# Mutating a minibinder against a Nitrospirota guanylate cyclase domain-containing protein

The target was a guanylate cyclase domain-containing protein from Nitrospirota.

Target sequence: MANESKFLCYLDILGFKNRIADDDFKRCYEKIGDNIQAYNFADKIYVISDSIVIISENFSDVVNNSFAIYSDALGQGLFLRGGITKGQINKLPVVQETDNKIVIPYLGEAYLAAYKLEENINCAAICIDQETYDGLQDGDKKLIFSYKELFPKDDIKKEKLFLISDMYNNYSVPRTILFKISEQINHLSKHDLLKFMDTFFLYYRVMREKHKDTNNVKTYHTWWINILDRLSKNA

Starting binder sequence: MSKFSEEEMEILLKLLSKFREFVDVMKGDSEDARERYKEALKKLKELIERGLESSPENRKFLEENKKFVEEEEEELEKR

Modelled complex:
């Protein structure tokens, strides 16, 4: 059976562990699950704690489903990060459920690879590993941006490949991300600010330079000035 | 003036690494954008000086960015 290799996206909800006791967060989290159940996905989706796993035979489907879920999460005020890999998926046994037992099986090598890829992301974006990228058709590669090409002056050790939009070039997610980061700038801890700096620079660079979206110019100025003010200790 | 923490230094270094890549956005074309750019340069220069006191290992990078900021300040003083 040579066709057991599939695309897997692993998504992580940022700040889940620190927010699990928050009733508003619990309500937002439950709405994401409800919306996932309402979607007519052709593929398997697993929601396990702070993790959402999407499995599809097609790259376009894994991308579109991932961004549909990300769009819903943003509507709930939640940021995601993730990793897409292609690899072996174990035959998906049914979640085994009785009154007192639930068994969720190991999903395979693609899950581990996507999890490791997501663990190494330092921004709220969706990455793809090099091996999976190399196997994509040229049309699909146009949706993927190289960090080294976007920021050639930033001497990073390992290339990072990012997906910014769904297959329909719907940039509402990146626009919403830029807007929501700008709203939160003064409330973020310094630790979280580092994460959102990388996120903002990535999405802003792609939207402004590759897609000629000038709507974000004022947002960039405000964001930049606020960071300077945070560092200068102007309370 | 107190030294930057490790997180504050990391924020400054990341900001500087991206500053030159977005100069055209910071400058803009309007008089309002020019005034905001002047203020940003002044604040950035103060932060670089504090960074030099906080992180000797980053001296070369910080001095290069200080020179760039000073050159931009001089350019804005010309008509």
């Amino acid at each position: 059976m040579a066709n057991e290799s599939k695309f897997l996206c692993y998504l992580d909800i940022l700040g889940f562990k620190n927010r699990i006791a928050d009733d508003d967060f619990k309500r937002c989290y439950e709405k994401i699950g409800d919306n996932i159940q309402a979607y007519n996905f052709a593929d398997k989706i697993y929601v396990i704690s702070d993790s959402i796993v999407i499995i599809s035979e097609n790259f376009s489907d894994v991308v579109n489903n991932s961004f549909a879920i990300y769009s819903d999460a943003l509507g709930q005020g939640l940021f995601l990060r993730g990793g897409i890999t292609k690899g072996q998926i174990n035959k998906l046994p049914v979640v085994q459920e009785t009154d007192n037992k639930i068994v969720i099986p190991y999903l395979g090598e693609a899950y581990l690879a996507a999890y490791k890829l997501e663990e190494n992301i330092n921004c709220a974006a969706i990455c793809i590993d090099q091996e999976t990228y190399d196997g994509l058709q040229d049309g699909d590669k146009k949706l993927i941006f190289s960090y080294k090409e976007l920021f050639p002056k930033d001497d990073i050790k390992k290339e990072k490949l990012f997906l910014i939009s769904d297959m329909y070039n719907n940039y509402s997610v990146p626009r919403t991300i830029l807007f929501k980061i700008s709203e939160q700038i003064n409330h973020l801890s310094k630790h979280d600010l580092l994460k959102f700096m990388d996120t903002f620079f990535l999405y802003y660079r792609v939207m402004r330079e590759k897609h000629k979206d000038t709507n974000n110019v004022k947002t960039y100025h405000t964001w930049w000035i606020n960071i300077l003010d945070r560092l200068s200790k102007n309370a | 003036m107190s030294k930057f923490s490790e997180e504050e230094m990391e924020i400054l270094l990341k900001l500087l690494s991206k500053f030159r890549e977005f100069v055209d956005v910071m400058k803009g074309d309007s008089e309002d954008a020019r005034e905001r750019y002047k203020e940003a340069l002044k604040k950035l220069k103060e932060l670089i000086e504090r960074g030099l006191e906080s992180s000797p290992e980053n001296r070369k990078f910080l001095e290069e960015n200080k020179k760039f900021v000073e050159e931009e300040e001089e350019e804005l003083e010309k008509r």

Every structure here was predicted, and every binding outcome was inferred from those structures without any measurement.

## 1. E21Q/D24Y

In the starting binder, the initial reference, Glu21 and Asp24 of helix 1 formed salt bridges with target Arg205 and Arg208, respectively. Glu21 also rested against target Phe151.

The mutant was predicted to bind more weakly. Gln21 and Tyr24 only grazed the arginines, so lost charge pairing may have contributed.

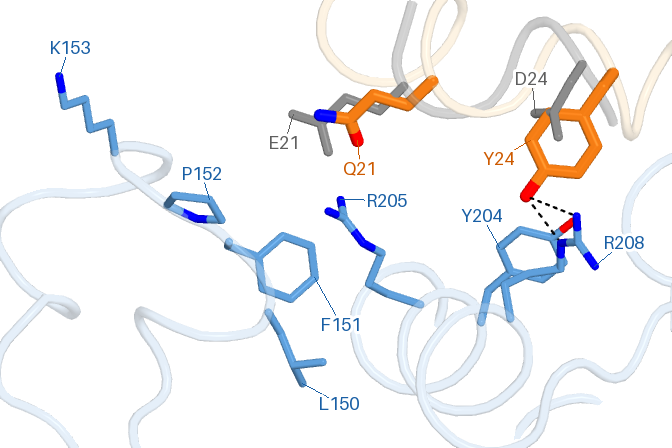
E21Q/D24Y near target Phe151, Arg205 and Arg208, with old side chains gray, new ones orange and target residues blue. Dashes in these pictures mark polar contacts in a single prediction; the text counts only contacts that most of the models share.

## 2. E7D/E10A

Earlier in binder helix 1, Glu7 lay against target Lys190 and Glu10 against target Leu194.

Shortening both was predicted to be neutral, and the reference stayed. Asp7 met target His191 instead, while Ala10 still reached Leu194, now joined by binder Lys14. Neither glutamate seemed to need its full length.

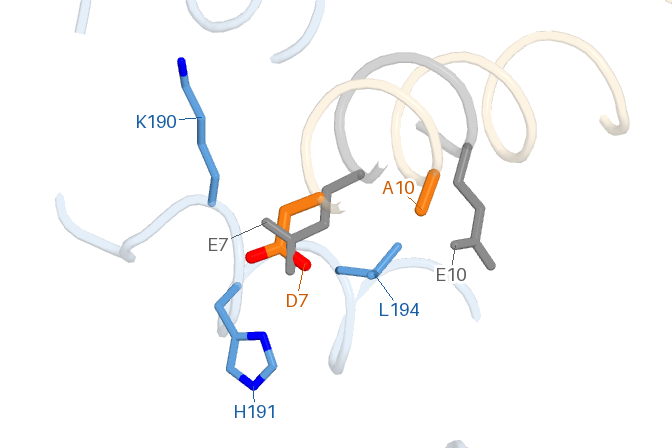
E7D/E10A with target Lys190, His191 and Leu194.

## 3. K14D/V25I

Binder Lys14 ran along target Met197 and formed a salt bridge with Asp198. Binder Val25 sat among target Tyr204, Arg208 and Tyr220.

The modelled interface deteriorated. Asp14 placed a negative charge close to Asp198, and Ile25 kept the tyrosines but lost Arg208. Turning attraction into repulsion was the likelier cause, although neither mutation was tested alone.

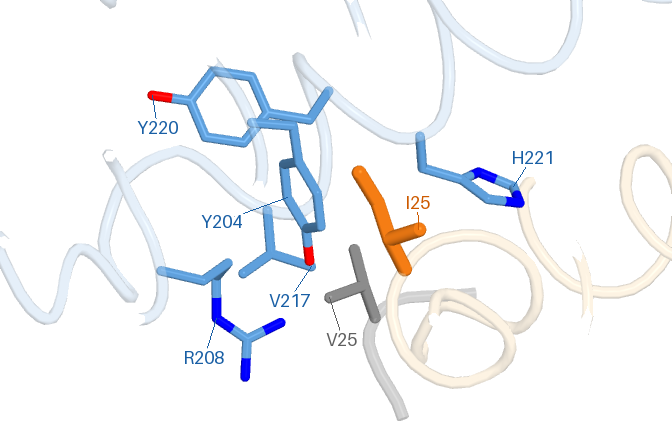
V25I with target Tyr204, Arg208 and Tyr220.

## 4. F19I/R50K

Binder Phe19 leaned on target Trp224, while Arg50, in helix 2, hydrogen-bonded to the backbone of target Leu231.

Predicted binding was stronger, and this mutant became the reference. Lys50 bonded to the backbone of target Asn234 and touched Ala235, so lysine may have suited the end of the target chain. Ile19, however, had no lasting target contact, and the contacts did not clearly explain the gain.

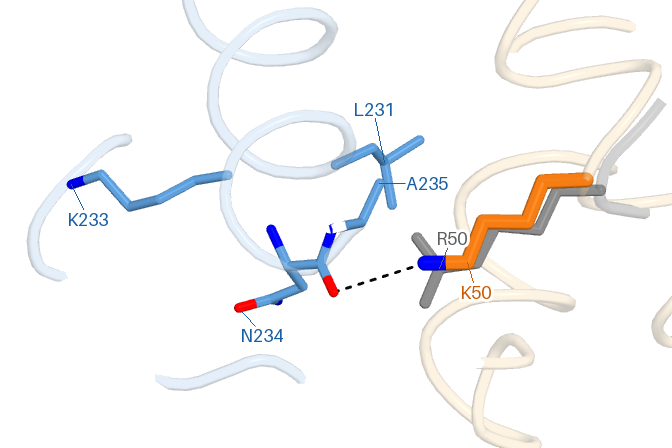
R50K with target Leu231, Asn234 and Ala235.

## 5. L15V/L44A

Leu15, in binder helix 1, contacted a hydrophobic patch formed by target Met197, Trp224 and Ile227. Leu44, in helix 2, met target Leu228.

This pair was predicted to impair binding. Val15 no longer reached Met197, and Ala44 scarcely touched Leu228. The smaller side chains probably left the nonpolar surface less well covered.

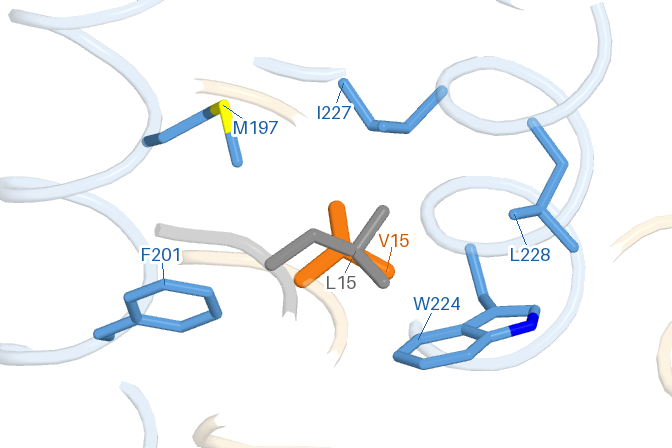
L15V with target Met197, Trp224 and Ile227.

## 6. R36G/L47V

In binder helix 2, Arg36 only brushed target His221, whereas Leu47 rested on target Leu228 and Leu231.

Predicted binding was essentially unchanged, so the reference was kept. Gly36 made no persistent contact. Val47 held Leu231 and exchanged Leu228 for Ser232, and binder Phe4 also reached Leu231. A smaller residue seemed tolerable at 47 while it remained hydrophobic.

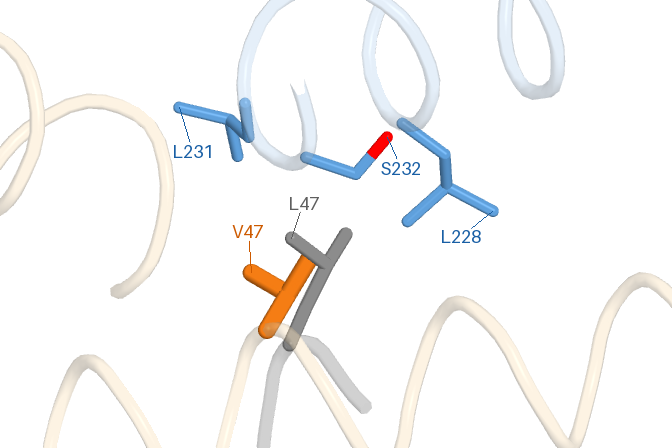
L47V with target Leu228, Leu231 and Ser232.

## 7. K14M/K18L

Binder Lys14 lay across target Leu194 and Met197 and paired with Asp198. One turn along, Lys18 lay against target Phe151 and Phe201 and paired with Asp154.

The mutant was expected to be a much weaker binder. Met14 still touched Met197 and Asp198, and Leu18 kept Phe201, but the salt bridges were gone. Lysine offers a hydrocarbon stem with a charged tip, and this mixed nonpolar and acidic surface apparently favored having both.

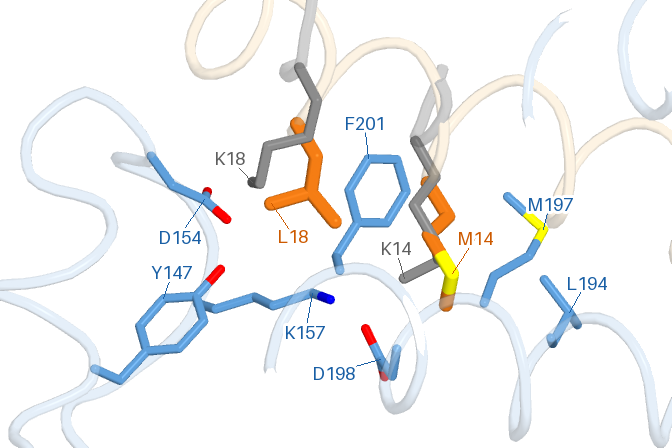
K14M/K18L with target Asp154, Met197, Asp198 and Phe201.

## 8. E7P/I11W

Binder Glu7 touched target Lys190, and Ile11 nestled among target Lys190, Leu194, Met197 and Leu231.

The modelled interface deteriorated sharply. Pro7 lost touch with the target. Trp11 retained the isoleucine's partners and added Leu193, but binder Glu10 came away from Leu194. The large indole may have crowded the site, while proline, lacking a backbone NH, may have disturbed the helix.

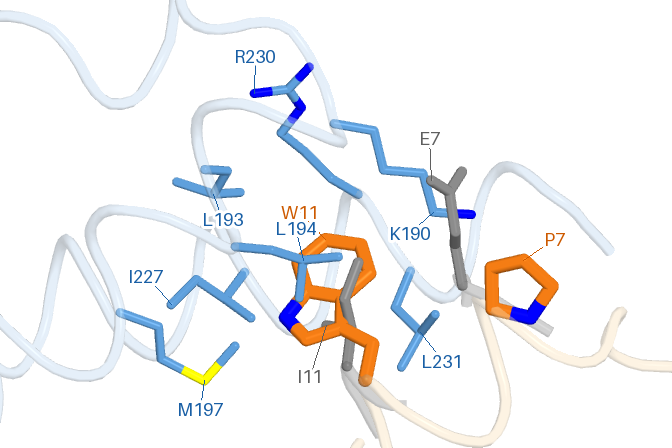
E7P/I11W with target Lys190, Leu193, Leu194, Met197 and Leu231.

## 9. K14D/F22K

Binder Lys14 supplied the salt bridge to target Asp198, and Phe22, further along helix 1, contacted target Trp224 in the reference.

Predicted binding was far weaker, and the binder shifted position. Asp14 touched only target Leu194. Lys22 now lay by target Phe151 and Phe201 and, along with Lys18, paired with Asp198. The new salt bridges apparently could not compensate for the lost aromatic contact and the displaced helix.

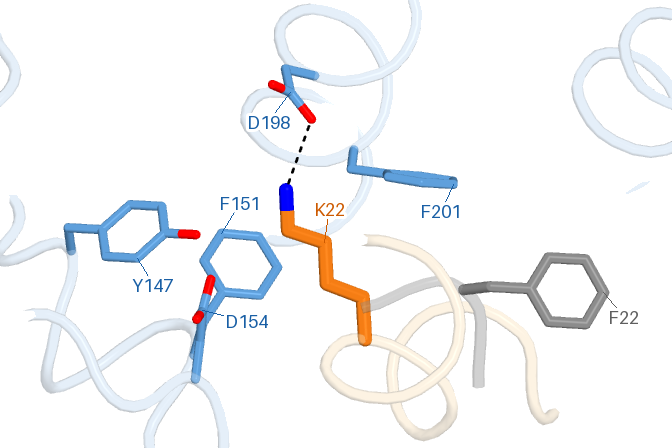
F22K with target Phe151, Asp198 and Phe201, the old binder laid onto the new pose.

## 10. E7M/L47E

Binder Glu7 bordered target Lys190, while Leu47 covered target Leu228 and Leu231.

These mutations were predicted to be strongly deleterious. No binding arrangement could be modelled reliably, so there were no new contacts to interpret. A carboxylate facing leucines would be costly to strip of water, which made Glu47 a plausible cause, though Met7 may have shared the blame.

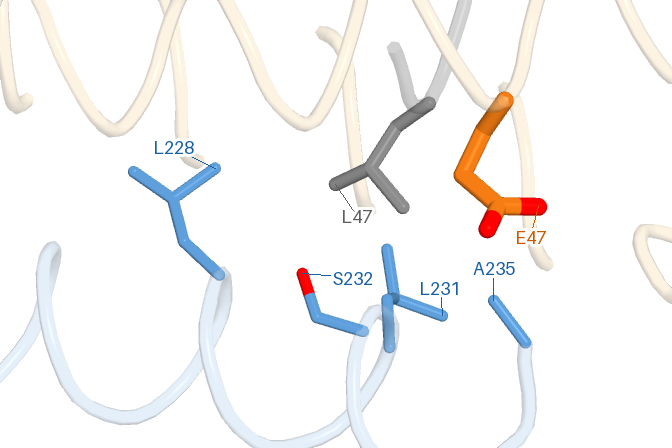
L47E with target Leu228 and Leu231, the mutant laid onto the reference's pose.

## 11. E8D/A40I

Binder Glu8 formed a salt bridge with target Lys190, touched Leu231 and hydrogen-bonded to Asn234. Ala40, in helix 2, barely reached target Ile225 and Leu228.

The modelled interface improved, and the mutant was adopted as the reference. Asp8 preserved the salt bridge and the Leu231 contact, while Ile40 fitted against target His221, Trp224, Ile225 and Leu228. Nearby, binder Met26 gained a backbone hydrogen bond to His221. Filling the space beside alanine was a plausible source of the gain.

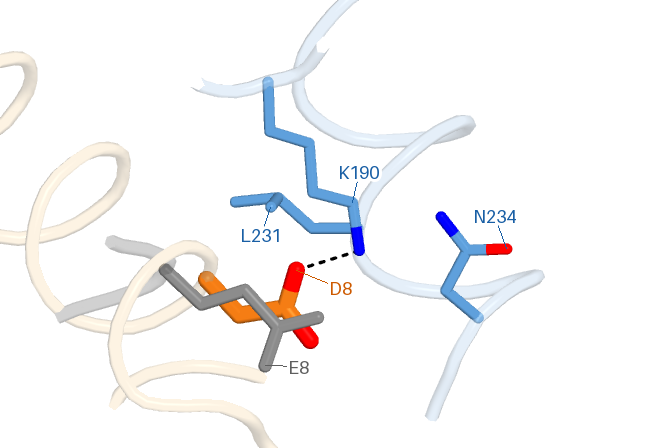
E8D with target Lys190, Leu231 and Asn234.

## 12. E7F/K50D

Binder Glu7 adjoined target Lys190, and Lys50 touched Ala235, the target's last residue.

A much weaker binder was expected. Phe7 contacted Lys190 and His191, but Asp50 found no stable partner, and binder Ile40 and Leu44 both lost target Leu228. Repulsion from the target's terminal carboxylate might have loosened helix 2, although removing the acid near Lys190 could also have mattered.

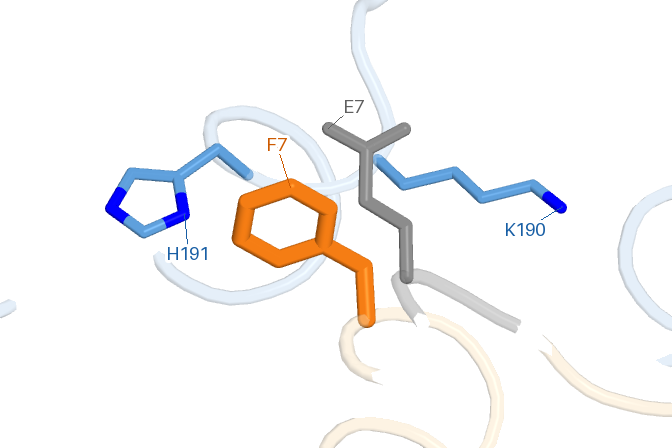
E7F with target Lys190 and His191.

## 13. E21S/E39R

In the reference, binder Glu21 touched target Phe151 and Lys153 and hydrogen-bonded to the loop backbone at Lys153 and Asp154. Binder Glu39 lay against target Ile225.

The predicted effect was neutral, leaving the reference in place. Ser21 kept only a backbone hydrogen bond with target Arg205, and Arg39 still met Ile225. Glutamate's loop contacts were perhaps worth little, unless Arg39 offset their loss.

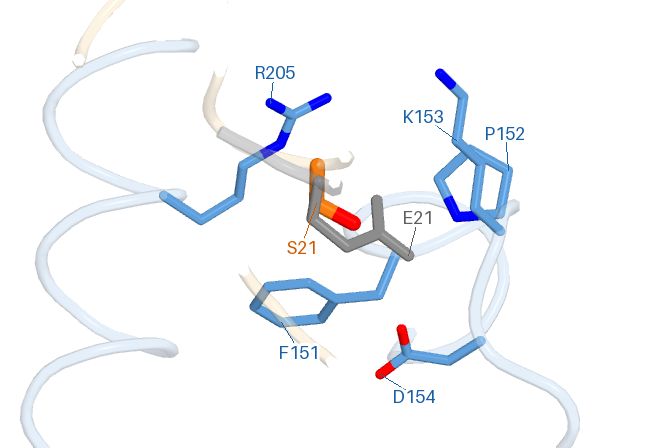
E21S with target Phe151, Lys153, Asp154 and Arg205.

## 14. I19F/E21Y

Binder Ile19 had by now come to rest on target Trp224, and Glu21 faced the target loop from Phe151 to Asp154.

This mutant was expected to be a stronger binder and became the reference. The restored Phe19 also contacted Trp224. Tyr21 lay along target Phe151, Pro152, Lys153, Asp154 and Arg205, hydrogen-bonding to the loop backbone and to Asp154. A broad ring with a polar tip probably suited this loop, though Phe19 may have helped too.

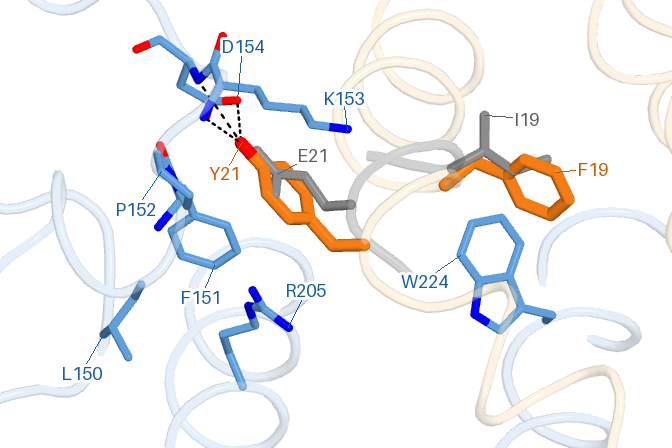
I19F/E21Y with target Trp224, Arg205 and the loop from Phe151 to Asp154.

## 15. L15Y/L44I

Binder Leu15 sat against target Met197, Trp223, Trp224 and Ile227, and Leu44 against target Leu228.

The pair was predicted to be deleterious. Tyr15 reached Leu228 and hydrogen-bonded to the Trp224 backbone but lost Trp223, while binder Ile40 came off Trp224. Ile44 kept Leu228. Together with mutant 5, this suggested a preference for leucine's size and shape, although both mutants changed positions 15 and 44 at once.

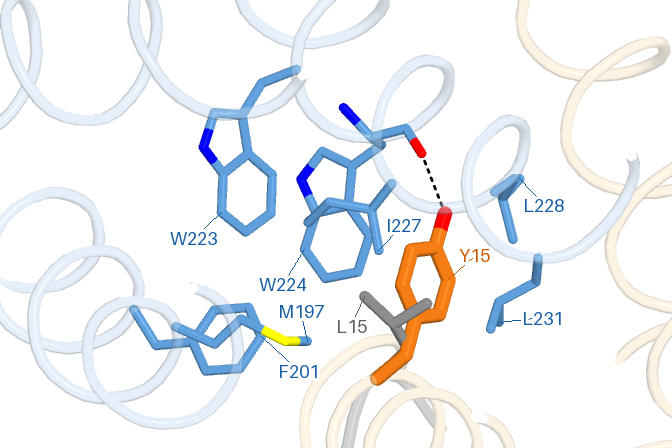
L15Y with target Met197, Trp223, Trp224, Ile227 and Leu228.

## 16. S2H/K50R

Ser2, in the binder's opening loop, hydrogen-bonded to the backbone of target Ala235. Binder Lys50 only skimmed target Leu231, Asn234 and Ala235.

Predicted binding hardly moved, and the reference stood. His2 merely grazed Asn234, while Arg50 bonded to the backbone of target Ser232. Either basic residue seemed acceptable at 50, a caution against crediting lysine alone for mutant 4.

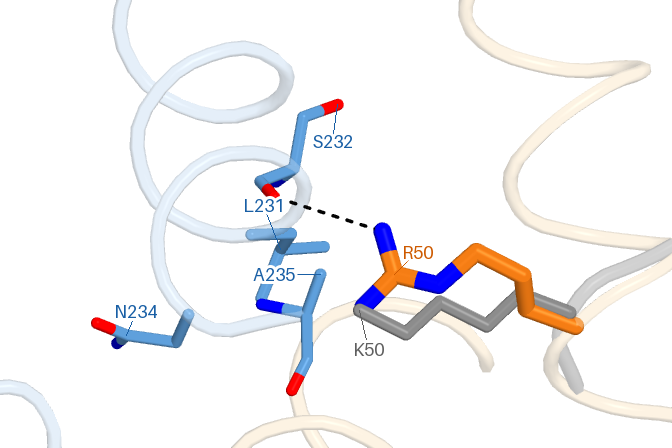
K50R with target Leu231, Ser232, Asn234 and Ala235.

## 17. D8E/S17V

Binder Asp8 paired with target Lys190, touched Leu231 and hydrogen-bonded to Asn234. Binder Ser17 was barely in contact with target Asp154.

The mutations were predicted to be neutral and were not carried forward. Glu8 maintained the salt bridge and the Leu231 contact, and Val17 remained peripheral. Either acid appeared to serve at 8, which pointed indirectly to Ile40 as the useful change in mutant 11.

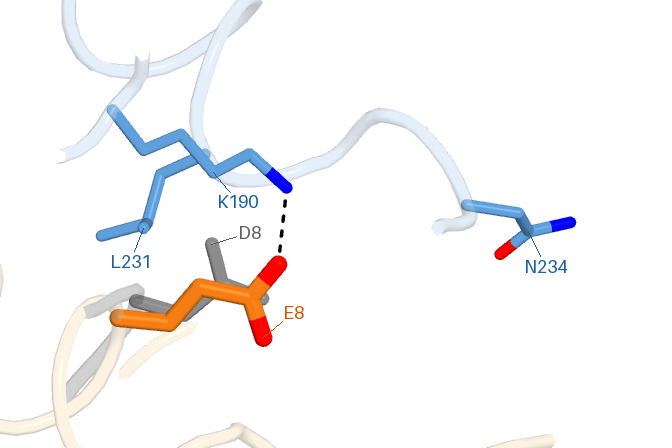
D8E with target Lys190, Leu231 and Asn234.

## 18. E7Y/F19D

Binder Glu7 sat by target Lys190, and Phe19 against target Trp224.

Predicted binding weakened. Tyr7 spread across target Lys190, His191 and Leu194. Asp19 left Trp224 for target Lys153, bringing its negative charge near Asp154, and binder Tyr21 lost target Pro152. Repulsion and lost hydrophobic contact offered a likely explanation, though Tyr7 could not be excluded.

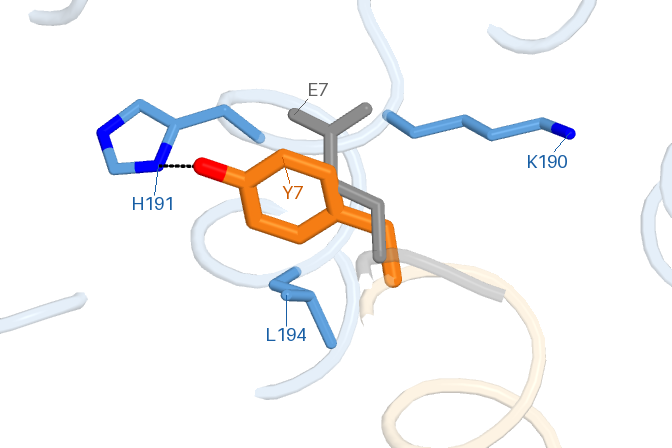
E7Y with target Lys190, His191 and Leu194.

## What the predictions favored

The best design was mutant 14, which differed from the start by E8D/E21Y/A40I/R50K. Its interface was modelled with confidence, and it was expected to be a much stronger binder than the starting sequence.

Final binder sequence: MSKFSEEDMEILLKLLSKFRYFVDVMKGDSEDARERYKEILKKLKELIEKGLESSPENRKFLEENKKFVEEEEEELEKR

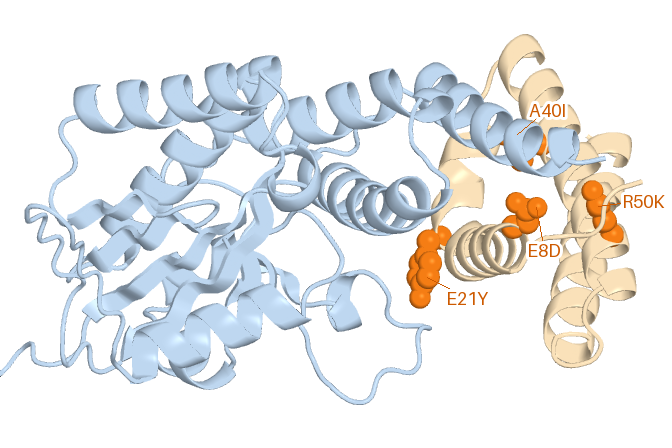
The final complex, with the target pale blue, the binder pale orange and side chains that differ from the start as orange spheres.

The predictions favored a well-fitted hydrophobic center. Binder Ile11 and Leu15 covered the target surface around Leu194, Met197 and Trp224, while Phe22, Val25 and Met26 extended the contact over Phe201, Tyr204, Tyr220 and His221. Binder Ile40, Leu44 and Leu47 lined the target helix from His221 to Leu231. Position 19 accepted phenylalanine or isoleucine.

Around this center, the models favored complementary charges: binder Lys14 and Lys18 for target Asp198 and Asp154, an acid at 8 for target Lys190, and lysine or arginine at 50 near the target's C-terminus. Binder Lys43 also paired with target Asp229, though it was never mutated. Tyrosine at 21 appeared best suited to the target loop.

The predictions argued against acids at binder positions 14, 19, 47 and 50, lysine at 22, bulky rings at 11 and 15, and shrinking Leu15 and Leu44. Every mutant that removed the acid at 7 also fared worse. Because mutations always came in pairs, each single-position preference remained an inference.